Engineer: The surface this minibinder covers is mostly helical, formed by stretches near both ends of an ArsR family transcriptional regulator from Rhodobacterales.

The target sequence is: MKENAAQAAAFLKVLAHEGRLMILCHLGAGERSVGELEALLDMRQAAVSQMLARLREEGFVKTRRDGKTIYYALNDGKAAHVIELLYSLFCEPDH

The 82-residue starting binder is: SEAARKQKKKIIAAIKVSATLISLARERIRKLAGSASEETLRKLRAGLSILEQEHRFAVKGYEELPEEVEVDDDDALADFMQ

Computed backbone of the complex, before any changes:
Amino acid sequence: MKENAAQAAAFLKVLAHEGRLMILCHLGAGERSVGELEALLDMRQAAVSQMLARLREEGFVKTRRDGKTIYYALNDGKAAHVIELLYSLFCEPDH
Amino acid sequence: SEAARKQKKKIIAAIKVSATLISLARERIRKLAGSASEETLRKLRAGLSILEQEHRFAVKGYEELPEEVEVDDDDALADFMQ
Repeated sequence: MKENAAQAAAFLKVLAHEGRLMILCHLGAGERSVGELEALLDMRQAAVSQMLARLREEGFVKTRRDGKTIYYALNDGKAAHVIELLYSLFCEPDH
Repeated sequence: SEAARKQKKKIIAAIKVSATLISLARERIRKLAGSASEETLRKLRAGLSILEQEHRFAVKGYEELPEEVEVDDDDALADFMQ
């Protein structure tokens, strides 16, 4: 149906952006704050925050507060399986 | 219509992105089949299966779109990846 195709396109579009993919790769290794992702990606806070907002809106990530700091982590579900695959493709050394 | 054109662009790009990822995933799993644990391969194959399902949804949606709506595939992909 038309709705299934639209949902598939939205899911795949999240994954088709280099910055969002890199965020997901780093989150595959453990939860990160915005500041940690800024350092890991060498990107400005505004750009990282915007990408995280998109990932949260689409259900790819969740948040946990620890005092003054907000940590982002991968959400559960089908996104986690795909992210593990993508991590193997782009984020791990080839054995 | 404009809405149909935008939807067709999104679907074409989704098909291309998923096809590329599926091809890469199959090659990666093939390379690892001789060395990775069965649990690791099972997890990677689960991710591949999800990509294949999303790809099939996008392809089915494309087949249901009006043929008369023209879309430049490269332009659709560029917009999608922004």

Analyst: The target offers alanines, leucines and phenylalanines there, interspersed with polar residues. Every structure and binding effect we discuss is computed, not measured. Swaps are always in the binder, and I say "target" whenever a residue belongs to the other chain. Each step is compared with the working design, the best so far.

Engineer: What does p.Arg28Ser + p.Leu32Tyr do?

Analyst: It is predicted to bind far worse. In helix 1, Arg28 hydrogen-bonds to target Ser88, including its backbone, and lies against target Leu89, while Leu32 only grazes that serine. The variant cannot be placed reliably. Serine may be too short to replace arginine, though the tyrosine could also matter.

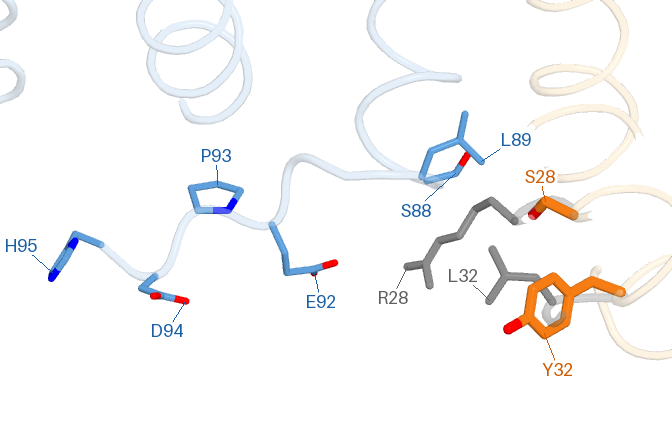
The p.Arg28Ser + p.Leu32Tyr swaps near target Ser88 and Leu89, with old side chains gray, new ones orange and target residues blue. The close-ups each come from a single predicted structure, whose polar contacts are dashed; the discussion ignores those that don't recur across predictions.

Engineer: And p.Ile11Val + p.Phe57Leu?

Analyst: Predicted binding is about the same. Either residue at 11 brushes target Ala5. In helix 2, position 57 trades target Asn4 for target Ala8, and elsewhere Met81 gains target Ala16. These smaller hydrophobic residues seem tolerated, but are not kept.

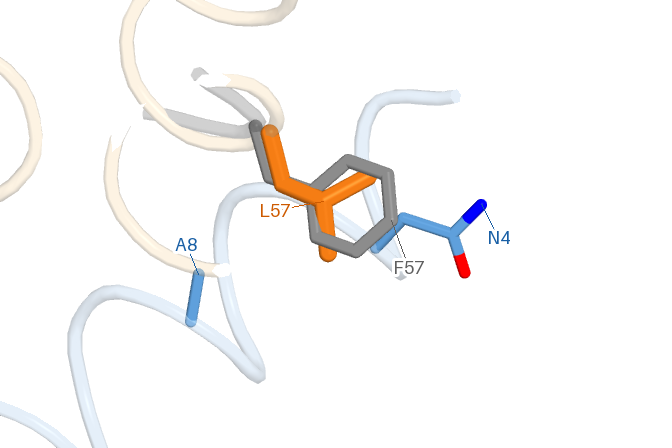
The p.Phe57Leu swap with target Asn4 and Ala8.

Engineer: How about p.Arg28Phe + p.Glu54Ala?

Analyst: Much worse binding is predicted, with no dependable structure. Glu54 in helix 2 normally touches target Ala8, Phe11 and Leu12 and forms a salt bridge with target Lys78. Alanine cannot make that bridge, nor phenylalanine the hydrogen bonds of Arg28, so either loss could be responsible.

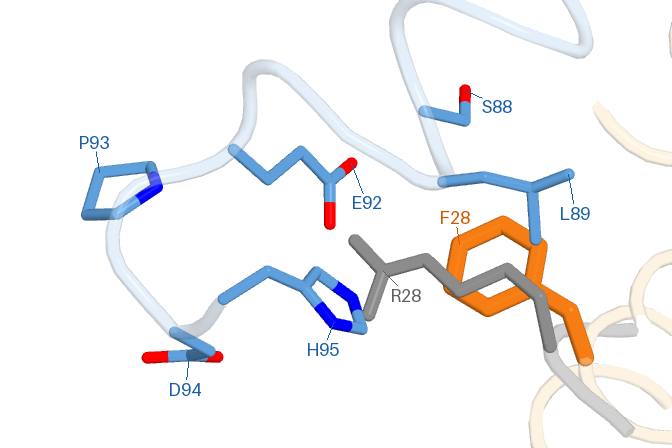
The p.Arg28Phe swap near target Ser88 and Leu89.

Engineer: What happens with p.Gln7Leu + p.Gly47Thr?

Analyst: This pair is predicted to bind far worse, and its placement is uncertain. Beforehand, Gln7 skims target Ala6, and Gly47 sits just within reach of target His81, Val82 and Leu85. Glycine has no side chain, so a branched threonine might crowd that target helix.

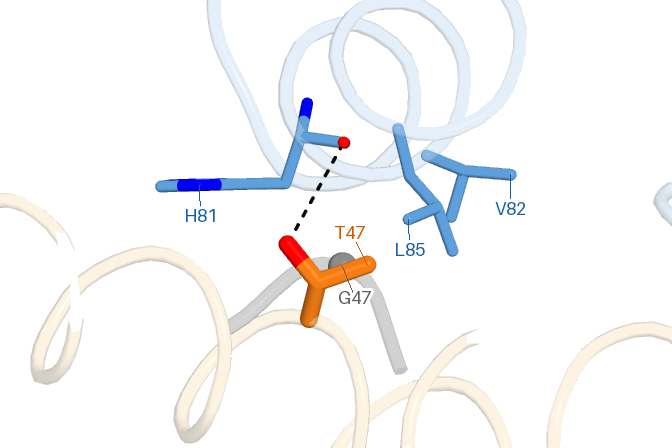
The p.Gly47Thr swap facing target His81, Val82 and Leu85.

Engineer: And p.Ser18Ala + p.Arg28His?

Analyst: That is predicted to bind better and becomes the working design. Ala18 still meets target Leu12. His28 retains the hydrogen bonds to target Ser88 and now nestles against it as well as target Leu89. Meanwhile Leu21 loses target Leu86, and Leu51 loses target Leu85. Alanine plausibly suits a helix facing leucine, and histidine may fit more snugly, but their contributions cannot be separated.

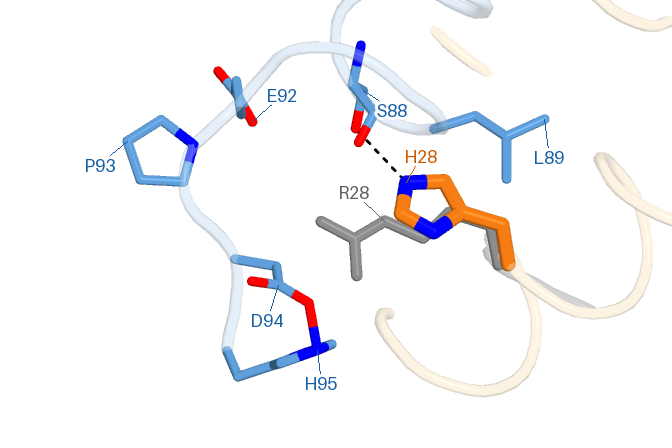
The p.Arg28His swap beside target Ser88 and Leu89.

Engineer: What does p.Ile50Leu + p.Leu51Phe give?

Analyst: Far worse predicted binding, without a trustworthy arrangement of the chains. In helix 2, Ile50 rests against target Lys78, His81 and Val82, and Leu51 shares that valine. Both replacements remain hydrophobic, which suggests a problem of shape or bulk.

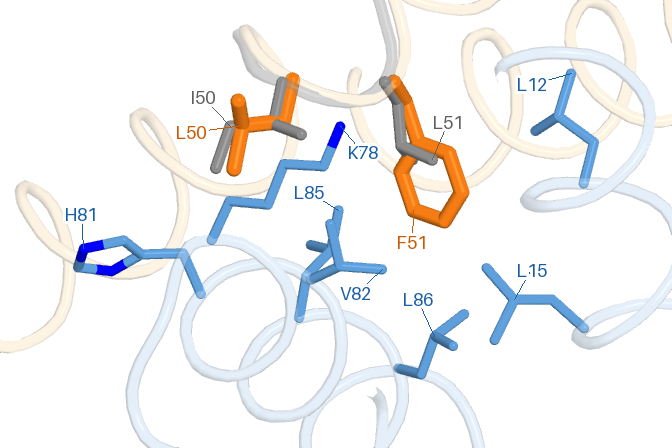
The p.Ile50Leu + p.Leu51Phe swaps with target Lys78, His81 and Val82.

Engineer: How does p.Val17Gly + p.His28Phe fare?

Analyst: It is predicted to bind much worse, and no clear binding mode emerges. Glycine removes the side chain that meets target Ala16 and may loosen helix 1. Phenylalanine keeps a ring at 28 but lacks the polar atoms to hydrogen-bond with target Ser88.

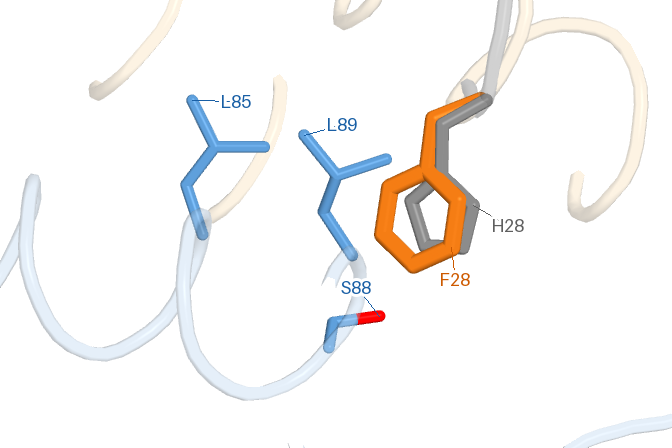
The p.His28Phe swap, overlaid on the earlier design's pose, with target Leu85, Ser88 and Leu89.

Engineer: What about p.Ile11Phe + p.Ala14Asp?

Analyst: The prediction is far worse binding. Phe11 keeps target Ala5 and adds target Ala9, while Asp14 sits against target Ala9 and Leu12, as alanine does. Phe57 gains target Ala8, but Phe80 loses target Ala9 and Leu12. Burying a charge on this nonpolar patch is probably costly, although the larger ring may contribute.

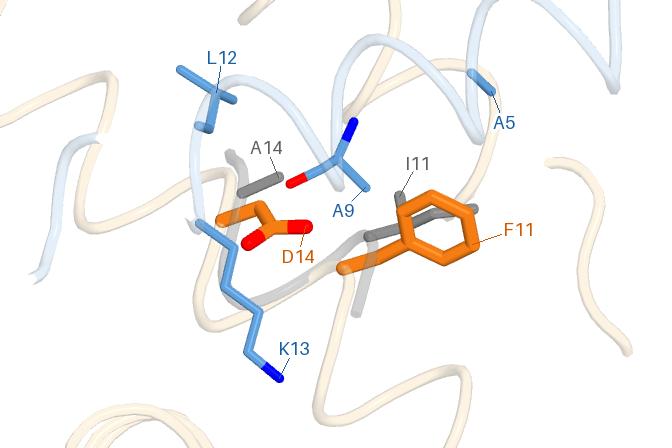
The p.Ile11Phe + p.Ala14Asp swaps with target Ala5, Ala9 and Leu12.

Engineer: And p.Glu64Ser + p.Phe80Leu?

Analyst: Binding is predicted to be far worse. Position 64 gives up a faint contact with target Met1 and Lys2. Phe80 in helix 3 spans target Ala9, Leu12, Lys13 and Ala16, whereas leucine reaches only the last. Ala14 also loses target Ala9, and Glu54 loses target Leu12. The missing aromatic surface seems the likelier cause.

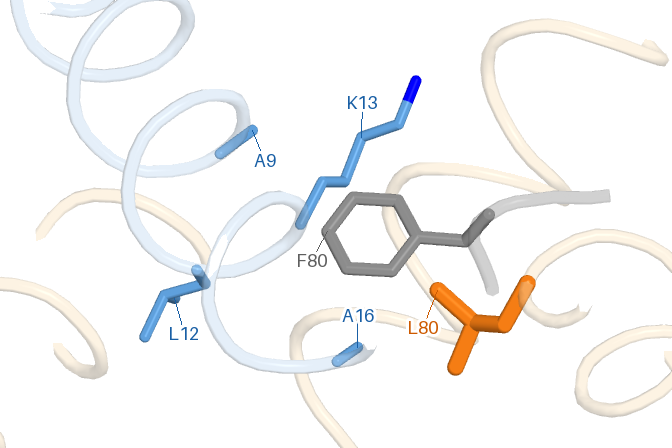
The p.Phe80Leu swap with target Ala9, Leu12, Lys13 and Ala16.

Engineer: What comes of p.Leu44Phe + p.Ile50Gln?

Analyst: Predicted binding hardly moves, so neither is kept. Position 44 in helix 2 extends from target Leu85 to target Glu84 and Ser88 too, and Lys43 and Ala46 settle against target His81. However, Gln50 retains only target Val82, and Glu54 loses its salt bridge. Gains and losses may cancel.

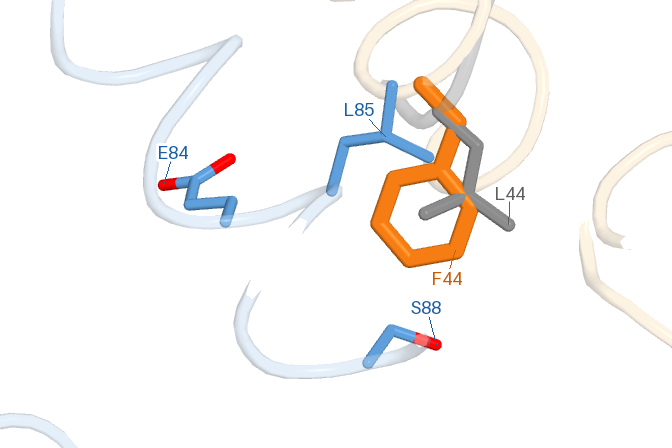
The p.Leu44Phe swap with target Glu84, Leu85 and Ser88.

Engineer: How about p.Ala46Arg + p.Ala58Leu?

Analyst: Better binding is predicted, and both join the working design. The two alanines in helix 2 scarcely reach the target. Arg46 now leans on target His81 and hydrogen-bonds to it, while Leu58 covers target Ala8 and Ala9. Phe80 also gains a backbone hydrogen bond with target Lys13. The longer side chains appear to fill unused space, though either could supply most of the benefit.

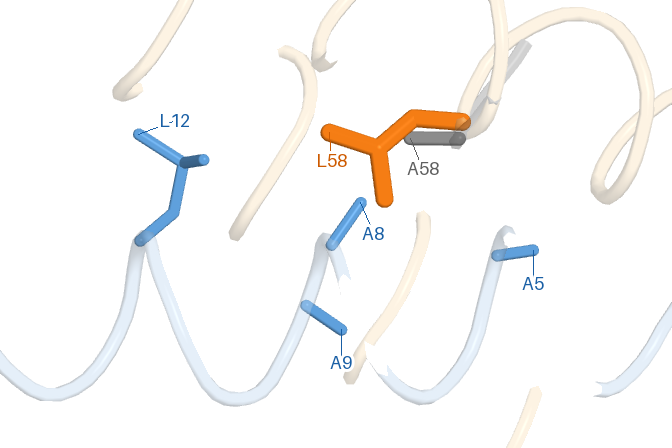
The p.Ala58Leu swap with target Ala5, Ala8, Ala9 and Leu12.

Engineer: And p.Lys10Asp + p.Ala25Ser?

Analyst: The pair is predicted to bind about equally well and is left behind. Position 10 goes from grazing target Ala9 to a salt bridge with target Lys13, and position 25 still meets target Leu85. Possibly offsetting the bridge, Lys6 brings a like charge near target Lys13, and Phe80 loses its hold on target Leu12 and Lys13.

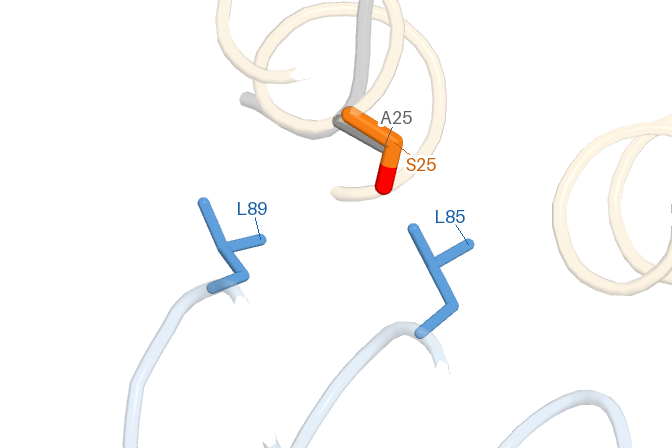
The p.Ala25Ser swap with target Leu85 and Leu89.

Engineer: What does p.Leu58Arg + p.Gln82Val do?

Analyst: It is predicted to bind far worse, leaving no reliable complex to inspect. Gln82, at the binder's tail, only skims target His17. I therefore suspect the long, charged arginine, which replaces a leucine resting on target Ala8 and Ala9.

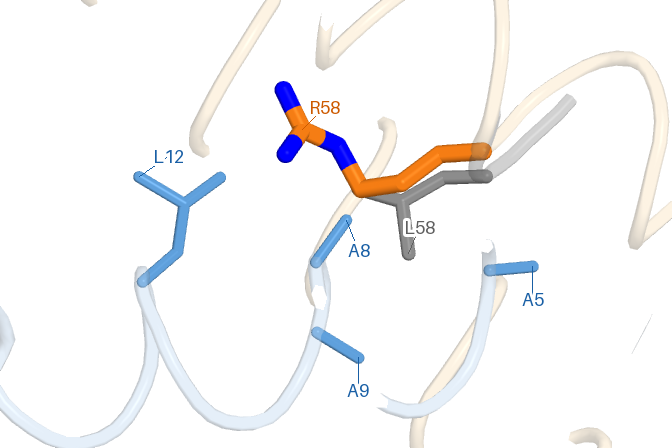
The p.Leu58Arg swap near target Ala8 and Ala9.

Engineer: And p.Ile11Thr + p.Leu58Glu?

Analyst: Much worse binding is predicted here too. Thr11 drops a light touch on target Ala5. Glu58 contacts target Ala5, Ala8 and Ala9, hydrogen-bonding to the backbone of the last, and Phe57 gains target Ala8. Those added contacts do not explain the decline, but the cost of stripping water from a carboxylate might.

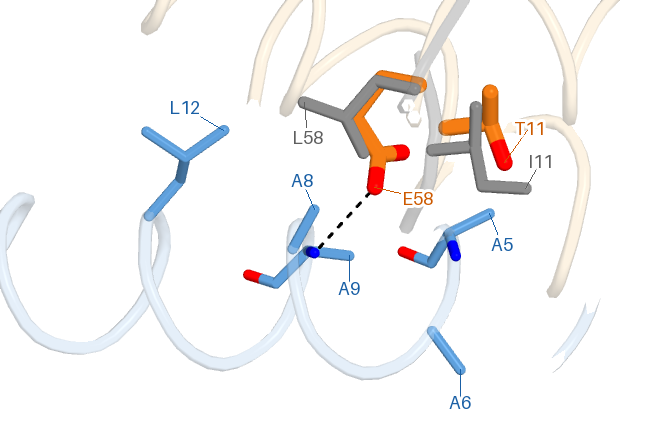
The p.Ile11Thr + p.Leu58Glu swaps with target Ala5, Ala8 and Ala9.

Engineer: How does p.Gln7Ala + p.Ala33Ser compare?

Analyst: Predicted binding is essentially unchanged, and the working design stands. Position 7 loses its marginal contact with target Ala6, and position 33 has no lasting contact either way. Gln7 thus looks dispensable, which hints that p.Gly47Thr is the more harmful half of its pair.

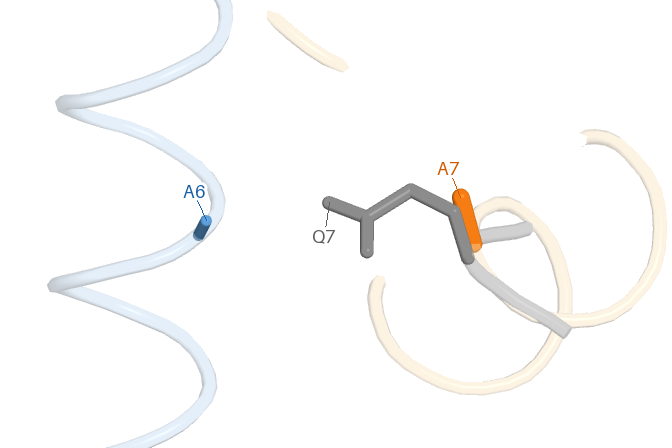
The p.Gln7Ala swap beside target Ala6.

Engineer: What about p.His28Arg + p.Met81Leu?

Analyst: That is predicted to bind worse. Arginine keeps the hydrogen bonds to target Ser88 and adds a salt bridge with target Glu92, but no longer nestles against the serine. Leu51 regains target Leu85, while both position 81 and Phe80 lose target Ala16. A looser helix 3 or a poorer fit at 28 may outweigh the gains.

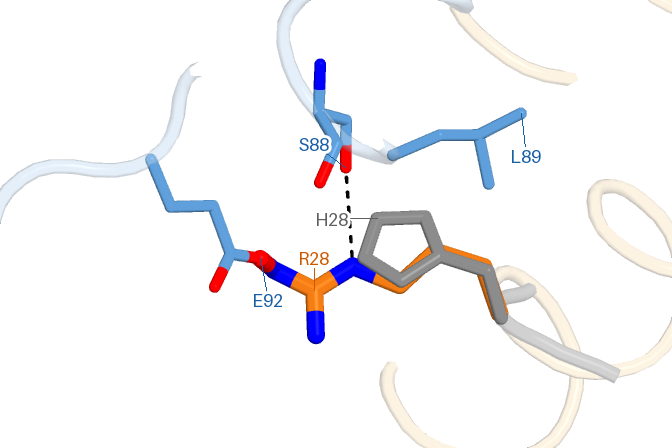
The p.His28Arg swap with target Ser88, Leu89 and Glu92.

Engineer: And p.Ala25Lys + p.Leu44Ile?

Analyst: Far worse binding is predicted, with the binder's position unresolved. Ala25 and Leu44 meet target Leu85 from different helices. A long, charged lysine may not fit there, and isoleucine's branching near the backbone could also disturb the packing.

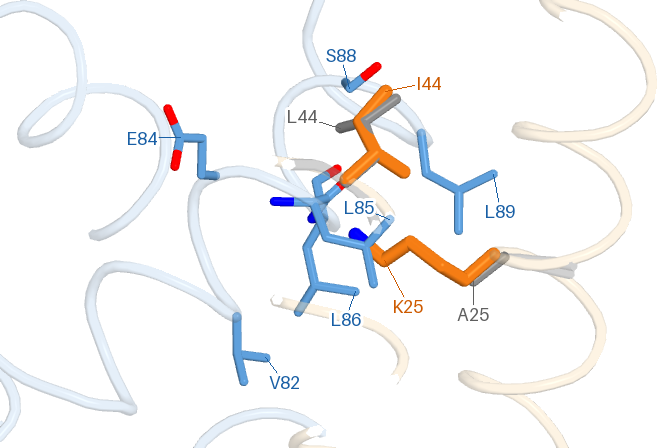
The p.Ala25Lys + p.Leu44Ile swaps, overlaid on the earlier design's pose, around target Leu85 and Leu89.

Engineer: What happens with p.His28Tyr + p.Leu44Phe?

Analyst: The variant is predicted to bind worse. Tyr28 reproduces histidine's contacts, and Phe44 again adds target Glu84 and Ser88. Yet Leu24 loses target Leu89, and Phe80 loses target Leu12 and its hydrogen bond with target Lys13. The larger rings may fit locally while shifting the rest of the binder.

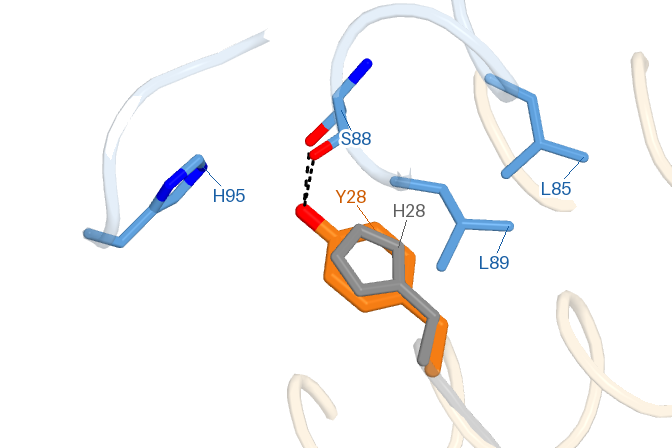
The p.His28Tyr swap with target Leu85, Ser88 and Leu89.

Engineer: Which design comes out best overall?

Analyst: The one carrying p.Ser18Ala + p.Arg28His + p.Ala46Arg + p.Ala58Leu, which is predicted to bind far better than the start, with a confidently modelled interface.

Its sequence is: SEAARKQKKKIIAAIKVAATLISLAREHIRKLAGSASEETLRKLRRGLSILEQEHRFLVKGYEELPEEVEVDDDDALADFMQ

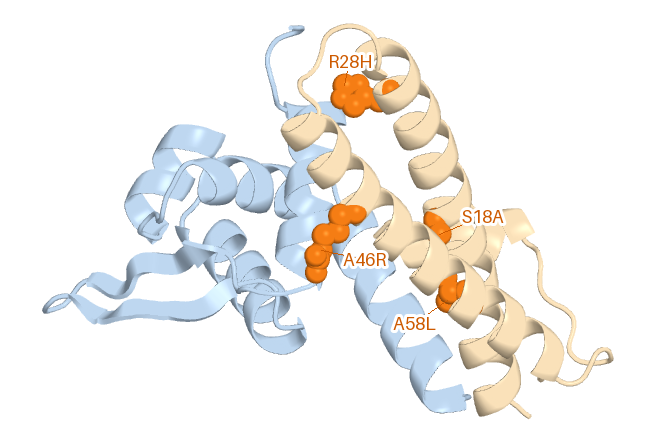
The whole final complex, with the target pale blue, the binder pale orange and side chains that differ from the start as orange spheres.

Engineer: So what does this target want from a binder?

Analyst: The predictions favor a closely fitted nonpolar face, though paired swaps make each position's role an inference. That means small residues at 14, 18 and 25 against target Leu12 and Leu85, and glycine at 47. Larger hydrophobic residues surround them: Val17, Leu21, Leu24, Leu44, Ile50 and Leu51, with Leu58 over target Ala8 and Ala9, and Phe80 and Met81 sharing target Ala16.

Among polar contacts, they favor histidine at 28 for target Ser88, arginine at 46 for target His81, and glutamate at 54 near target Lys78. They disfavor charges at 14, 25 or 58, losing the hydrogen bonds at 28, shrinking Phe80, and added bulk at 47 or 51.